# Designing a nanobody against a TfoX/Sxy family protein

The target is a TfoX/Sxy family protein from Actinomycetes, possibly a single domain of it: MELLDRVRTLLPDAEEKRMFGGVSFMVEGAMAVAVGPDGLMVRVDRAERESLLDRPGVAEQRMGERVMGGWVRVDAGALAEDAVLREWVGRVVA

The starting nanobody, numbered sequentially along its chain, is: QVQLQESGGGSVQAGGSLRLSCVASGSISSIARMDWYRQAPGKQRELVAGIIGNGSTNYGDFVKGRFTISRDNAKNTVYLQMDSLKPEDTAVYYCAAKDVDDDGGLYEYWGHGTQVTVSS

A model of the two together, with the target as the first chain:
Amino acid sequence: MELLDRVRTLLPDAEEKRMFGGVSFMVEGAMAVAVGPDGLMVRVDRAERESLLDRPGVAEQRMGERVMGGWVRVDAGALAEDAVLREWVGRVVA
Amino acid sequence: QVQLQESGGGSVQAGGSLRLSCVASGSISSIARMDWYRQAPGKQRELVAGIIGNGSTNYGDFVKGRFTISRDNAKNTVYLQMDSLKPEDTAVYYCAAKDVDDDGGLYEYWGHGTQVTVSS
């Protein structure tokens, strides 16, 4: 099952918008997760971002030279297990 | 806050070329979508070309390989190279950007437009 379909299963009620080369999932009127060919862009608590970047397959999301402090990018390879994907997606609905 | 400023419009004979530029002031995210739209008098605004953060592009059907969008991230600039221009390409061309902030807010920015006139 492709990553997009797996995220749809986890966010069945979220509005989808195709905006940034993939599918963005809206939660309470704000973009929360975006699914692209290479993985996820996930909104995170700014206070947790530094520790989350230590996980394998997790990288900064940048705005030119500036880091987007409320987001991380998670490689598709790091999301192979359903439990891992559920944890990442669960952050935006908690 | 982002402001978009178009340049490069003008008058040209059919078959000619123009290069439009759009400079973004302020910060645009690495995933931001940048578009060129056009609007002729009495017509709806229509997408000409778009480019996303990973470099993928798309074009309106009427372009038929005549236009090329490109992006210079170091200069915060998006270009539209327009070749083989036709009188039907006469319009105001607008730069637009769609982006997202750290709280998931979506933003849409528009330039003021630049006139392109193609005479037969």

All structures and outcomes here are computer predictions, with nothing measured in a lab.

## Round 1: I31L and G104A

The binder's Ile31, in CDR1, makes no consistent contact, while its Gly104, in CDR3, shares a backbone hydrogen bond with target Met31. How would I31L and G104A change engagement with the target?

They greatly weaken predicted engagement, and no reliable pose emerges. Close backbone pairing may leave no room for alanine's methyl group, though I31L could also matter. The parent sequence, the best design so far, changes only when a variant beats it.

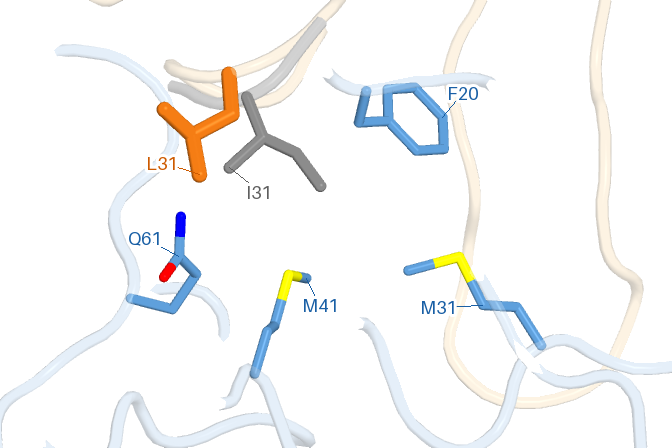
I31L, overlaid on the parent's pose near target Phe20, Met31, Met41 and Gln61, with the old side chain gray, the new orange and target residues blue. Throughout, dashed lines are the polar contacts of just the one model drawn; the text follows the consensus of the predictions, so the two can differ.

## Round 2: S27E and K98V

The binder's Ser27 has no lasting contact, and Lys98 rests against target Met19. Do S27E and K98V damage the interface?

No, predicted binding holds about level, and neither is kept. Glu27 stays unengaged and Val98 meets target Phe20. Binder Glu108 gains a salt bridge with target Lys17 while Leu106 leaves target Met31, so gains and losses may cancel.

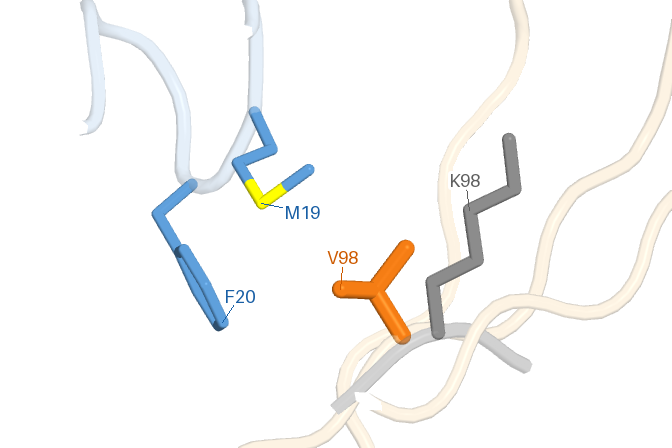
K98V beside target Met19 and Phe20.

## Round 3: S27A and S30A

In CDR1, Ser27 is unengaged and Ser30 only grazes target Met63 and Gly64. Do S27A and S30A make a better binder?

No, the prediction is far worse, with no dependable pose. Such sparse contacts do not explain the loss.

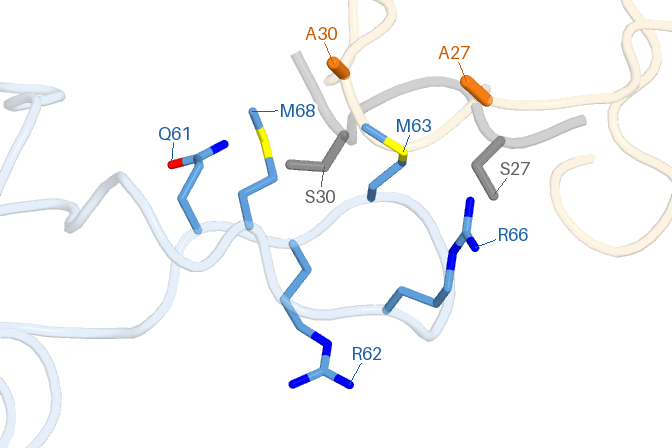
S27A and S30A, overlaid on the parent's pose near target Gln61, Arg62, Met63 and Arg66.

## Round 4: D99E and D102E

Binder Asp99 brushes target Phe20. Asp102 forms a salt bridge with target Arg46 and hydrogen bonds to the backbone of the Gly69–Gly70 loop. Would D99E and D102E hurt the binder's grip?

Yes, predicted binding weakens sharply and the pose becomes uncertain. Both substitutions preserve charge but add a carbon, so side-chain length may matter at one or both positions.

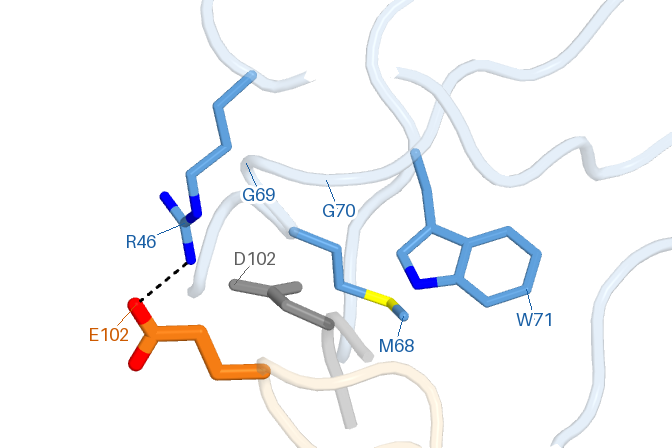
D102E near target Arg46, Gly69, Gly70 and Trp71.

## Round 5: R33E and L106F

Binder Arg33 scarcely reaches target Met19 and Phe20, while Leu106 nestles among target Met19, Phe20, Met26 and Met31. How would R33E and L106F change engagement?

They greatly strengthen predicted engagement, and both enter the parent sequence. Glu33 lies against Met19 and hydrogen bonds to Phe20's backbone. Phe106 covers the three methionines and target Lys17, and binder Lys98 gains a hydrogen bond to target Arg18's backbone. A carboxylate can accept a backbone hydrogen bond, and flexible methionines mold around rings, so either substitution could help.

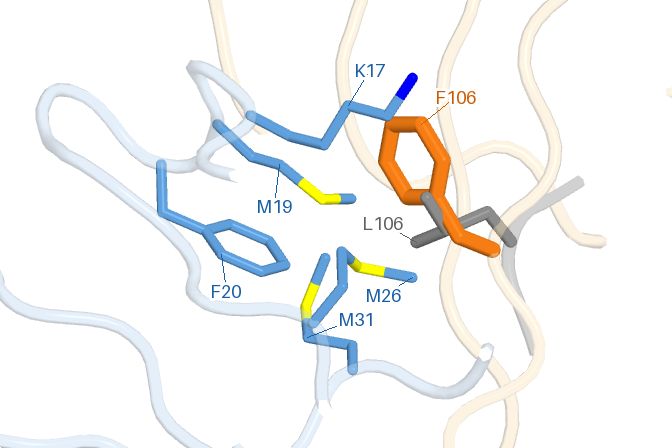
L106F among target Lys17, Met19, Phe20, Met26 and Met31.

## Round 6: D99N and D102S

Binder Asp99 now pairs with target Arg66, and Asp102 with target Arg46. Do D99N and D102S damage the interface?

Yes, predicted binding suffers badly. Asn99 and Ser102 only skim the target, and both salt bridges disappear. Neutral side chains probably serve this arginine-rich surface poorly.

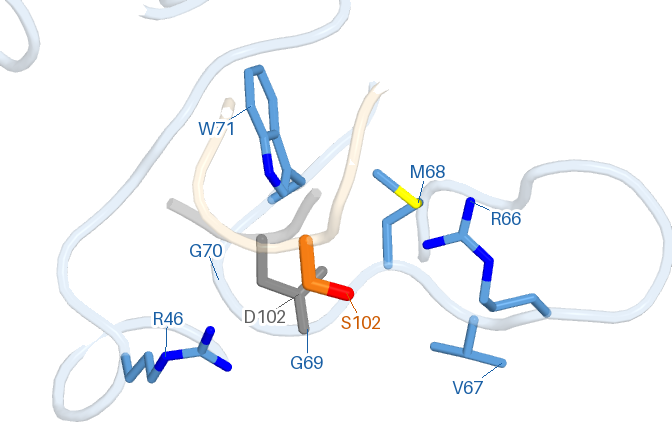
D102S near target Arg46, Arg66, Gly69 and Trp71.

## Round 7: D99E and D102S

The same two binder aspartates hold target Arg66 and Arg46. Do D99E and D102S make a better binder?

No, it is predicted to be much worse, with no trustworthy pose. Keeping a negative charge at 99 does not rescue Ser102, which suggests that Asp102 matters, although the longer Glu99 may also fit poorly.

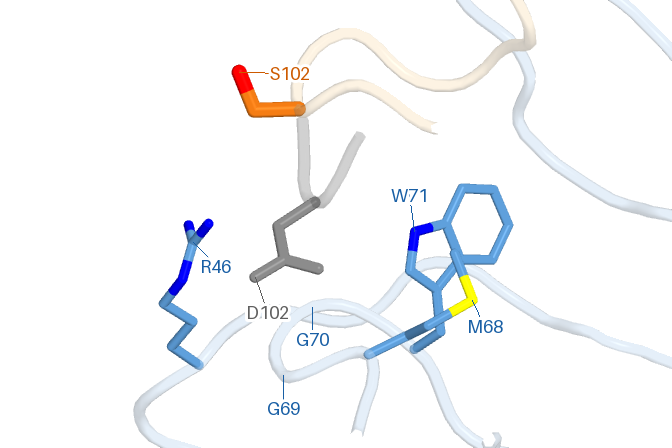
D102S, overlaid on the parent's pose near target Arg46, Gly69 and Gly70.

## Round 8: I52T and F106L

Ile52, in CDR2, leans on target Phe20, and binder Phe106 covers target Lys17, Met19, Met26 and Met31. Would I52T and F106L hurt the grip?

No, predicted binding stays about the same, and the parent sequence stands. Thr52 and Leu106 reach the same partners. Since restoring leucine costs little here, R33E probably supplied much of round 5's gain, though I52T clouds the comparison.

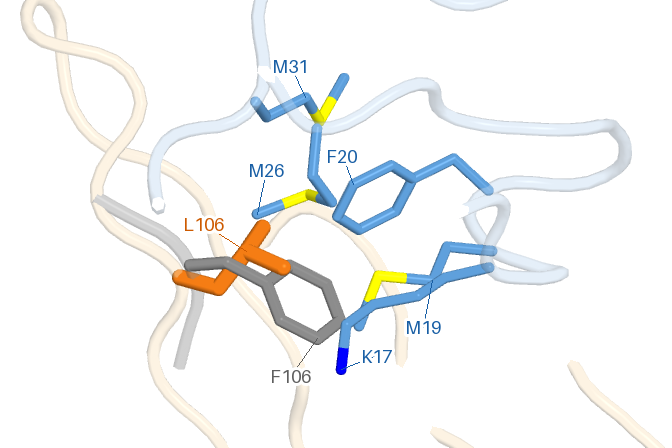
F106L among target Lys17, Met19, Met26 and Met31.

## Round 9: V100M and D101R

Binder Val100 sits among target Met19, Phe20, Met31 and Trp71, and Asp101 makes a backbone hydrogen bond to Trp71. How would V100M and D101R change engagement?

They weaken predicted engagement severely. Met100 reaches target Met68 but leaves Phe20 and Trp71, Arg101 makes only glancing contact, and binder Asp99 loses its salt bridge. Methionine may be too long, or the added positive charge may be unwelcome near the target's arginines.

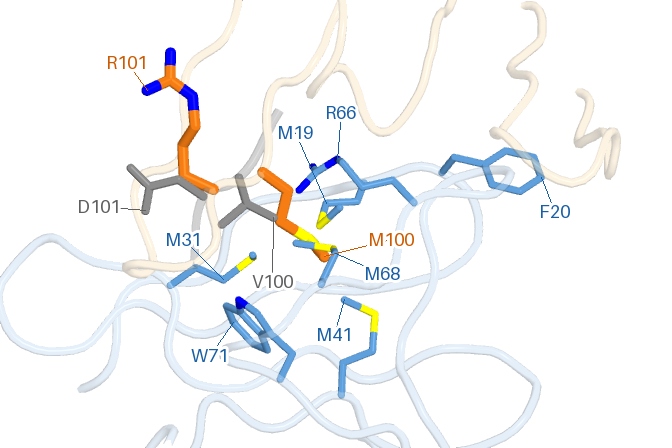
V100M and D101R near target Met19, Phe20, Met31, Met68 and Trp71.

## Round 10: V100A and F106W

Binder Val100 fills that hydrophobic patch, and Phe106 covers target Lys17 and the neighboring methionines. Do V100A and F106W damage the interface?

Yes, binding is expected to suffer. Ala100 keeps only a backbone hydrogen bond to target Arg66, while Trp106 retains phenylalanine's partners. Lost packing at 100 is the likelier cause.

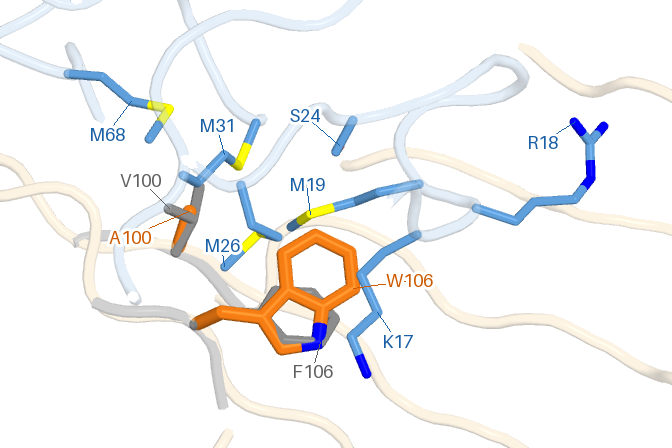
V100A and F106W near target Lys17, Met19, Met26 and Met31.

## Round 11: S30K and N58F

Binder Ser30 has a backbone hydrogen bond with target Arg66, and Asn58, in CDR2, touches target Gly21. Do S30K and N58F make a better binder?

Yes, predicted binding improves, and both join the parent sequence. Lys30 hardly reaches Arg66, but Phe58 lies against target Phe20 and Gly21, and binder Ile52 gains target Met63. A flat ring suits an aromatic neighbor and glycine's exposed backbone, making N58F the more plausible contributor.

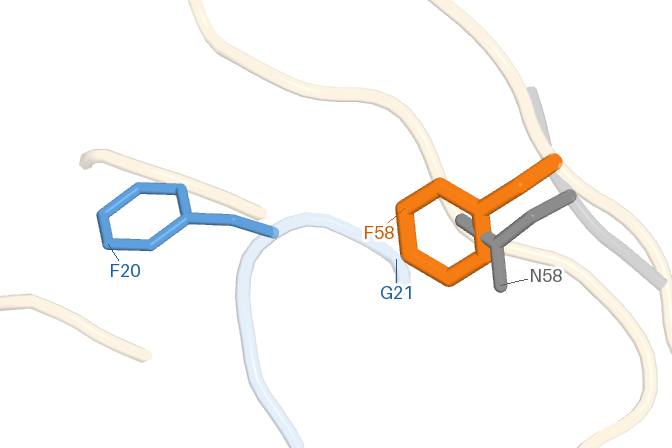
N58F beside target Phe20 and Gly21.

## Round 12: E33F and D102E

Binder Glu33 touches target Met19 and bonds to Phe20's backbone, while Asp102 holds target Arg46 and the Gly69–Gly70 loop. Would E33F and D102E hurt the grip?

Yes, predicted binding falls steeply, and the pose is unresolved. Phenylalanine cannot replace Glu33's hydrogen bond, and the longer acid at 102 may compound the loss.

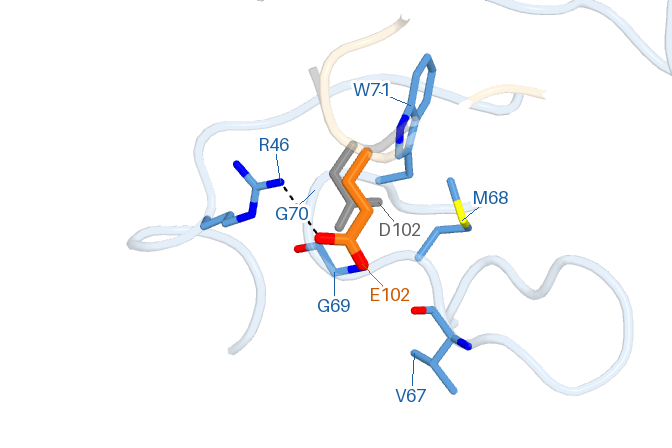
D102E near target Arg46, Met68, Gly69 and Gly70.

## Round 13: D102M and F106W

Binder Asp102 links target Arg46 with the glycine loop, and Phe106 contacts target Lys17, Met19 and Met31. How would D102M and F106W change engagement?

They weaken predicted engagement. Met102 makes only a backbone hydrogen bond to target Trp71, while Trp106 spreads onto target Ser24 and Met26. The extra packing apparently cannot repay the lost salt bridge and loop bonds.

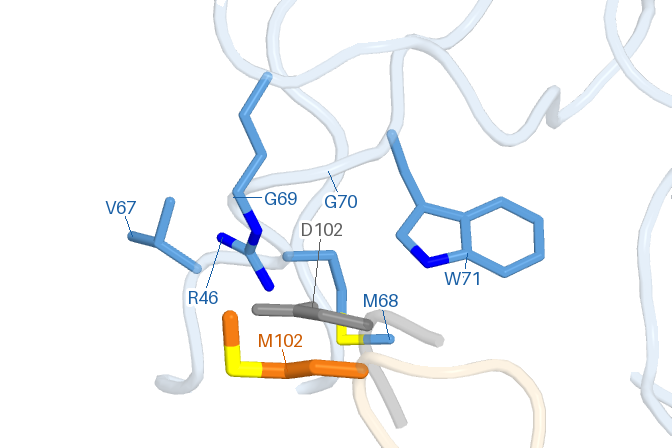
D102M near target Arg46, Gly69, Gly70 and Trp71.

## Round 14: I52L and G53V

Binder Ile52 contacts target Phe20 and Met63, and Gly53 pairs its backbone with target Gly64. Do I52L and G53V damage the interface?

No, they are predicted to benefit binding, and the parent sequence takes both. Leu52 stays on Phe20 while Val53 takes over Met63. Giving each greasy target residue its own partner may outweigh the loss of a few hydrogen bonds, including binder Asp102's to target Gly70.

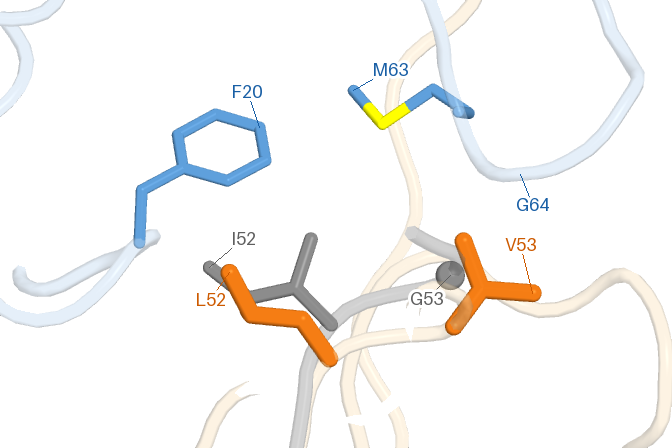
I52L and G53V beside target Phe20, Met63 and Gly64.

## Round 15: A32Q and E33L

Binder Ala32 rests on target Met63, and Glu33 engages target Met19 and Phe20's backbone. Do A32Q and E33L make a better binder?

No, the modelled binder is much worse. Gln32 still meets Met63, but Leu33 merely lies against Phe20. The missing hydrogen bond is a likely cause, though glutamine's bulk may contribute.

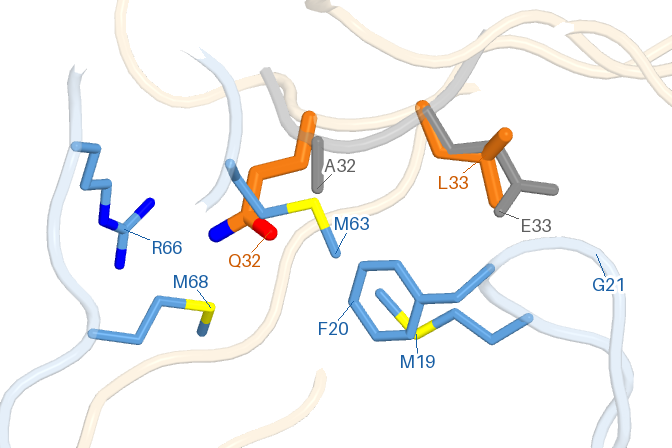
A32Q and E33L near target Met19, Phe20 and Met63.

## Round 16: D102E and F106L

Binder Asp102 engages target Arg46, Met68 and Gly69, while Phe106 covers target Lys17, Met19 and Met31. Would D102E and F106L hurt the grip?

Yes, predicted binding weakens. Both new residues keep those partners, salt bridge included, so their own contacts do not explain it. Binder Phe58 loses target Phe20 and Lys98 loses its bond to target Arg18, perhaps reflecting a shifted fit.

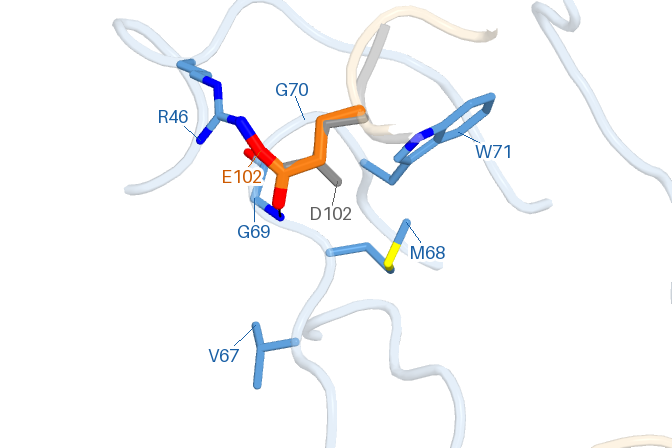
D102E near target Arg46, Met68 and Gly69.

## Round 17: D102N and F106I

Binder Asp102 pairs with target Arg46, and Phe106 spans target Lys17, Met19 and Met31. How would D102N and F106I change engagement?

Predicted engagement declines. Asn102 hydrogen bonds to the backbone of target Gly69 and Gly70 but has no salt bridge, and Ile106 keeps the methionines but misses Lys17. Aspartate's shape without its charge seems insufficient, though isoleucine may share the blame.

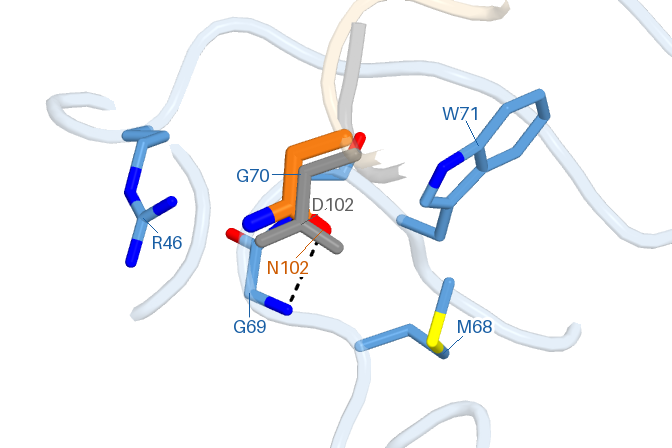
D102N near target Arg46, Gly69 and Gly70.

## Round 18: D102S and G104R

Binder Asp102 holds target Arg46, and Gly104 pairs with target Met31's backbone. Do D102S and G104R damage the interface?

Yes, predicted binding suffers greatly. Ser102 only brushes Arg46, and Arg104 gives up the backbone pairing and presses against target Arg43. An attraction is lost and a likely repulsion added.

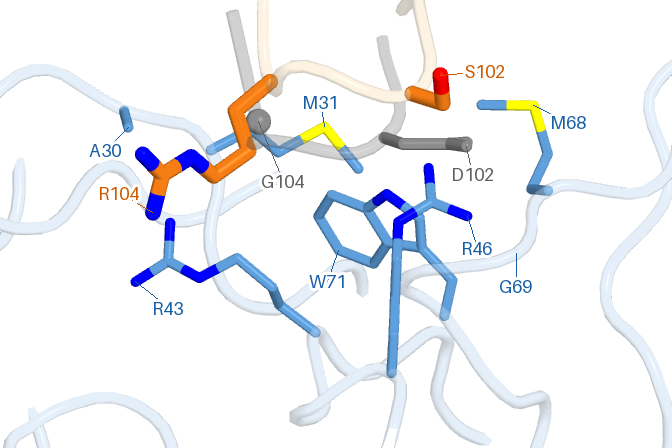
D102S and G104R near target Met31, Arg43 and Arg46.

## Round 19: E33I and V100I

Binder Glu33 touches target Met19 and bonds to Phe20's backbone, while Val100 sits against target Phe20 and Met31. Do E33I and V100I make a better binder?

No, the prediction is far worse. Ile33 contacts Met19 and Phe20 without the hydrogen bond. Ile100 leaves Phe20 and reaches target Met31, Met41, Met63, Met68 and Trp71. Wider hydrophobic contact apparently cannot replace Glu33's bond, and it may itself displace the loop.

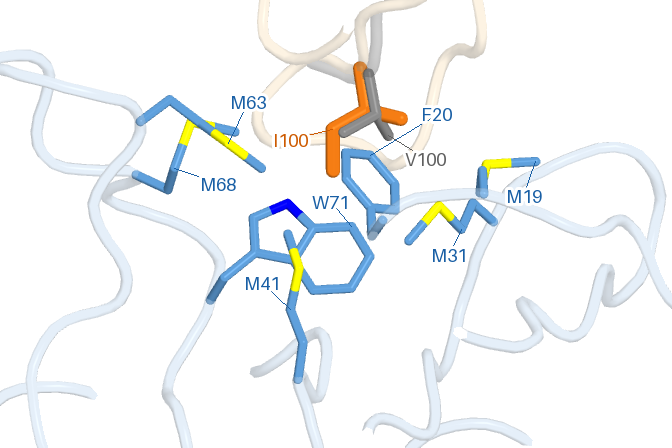
V100I among target Phe20, Met31, Met41, Met63, Met68 and Trp71.

## The best design

The round 14 design is best overall, with a confidently modelled interface and predicted binding far better than the start. It carries S30K, R33E, I52L, G53V, N58F and L106F: QVQLQESGGGSVQAGGSLRLSCVASGSISKIAEMDWYRQAPGKQRELVAGILVNGSTFYGDFVKGRFTISRDNAKNTVYLQMDSLKPEDTAVYYCAAKDVDDDGGFYEYWGHGTQVTVSS

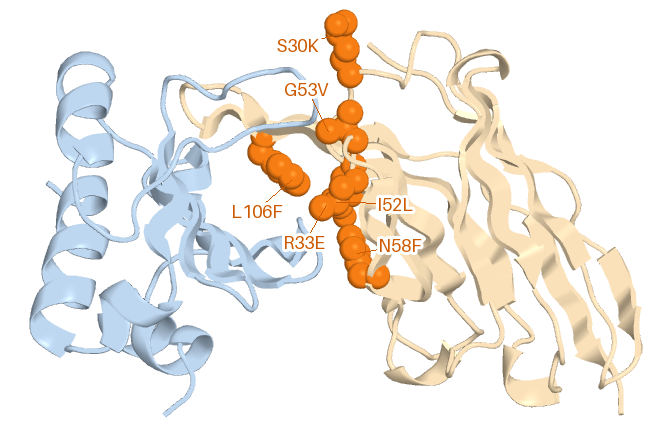
The final complex, with the target pale blue, the binder pale orange and side chains that differ from the start as orange spheres.

## What this target wants

The predictions favor hydrophobic packing held in place by well-positioned acids. On the binder, Leu52, Phe58 and Val100 surround target Phe20, while Ala32 and Val53 cover target Met63. Valine seems the right size at 100, since variants with smaller or larger residues fare worse. Position 106 suits phenylalanine against the target's methionines, with leucine tolerated in one setting.

Among the binder's polar residues, the predictions favor Glu33 for the backbone of target Phe20, Asp99 for target Arg66, and Asp102, alongside Asp103, for target Arg46. Every variant replacing Asp102 fares worse, even with glutamate. Gly104 pairs with target Met31's backbone and appears best left small.

The predictions disfavor hydrophobic residues at binder position 33, neutralized or lengthened aspartates at 99 and 102, and arginine at 101 or 104. Because substitutions come in pairs throughout, each preference remains an inference.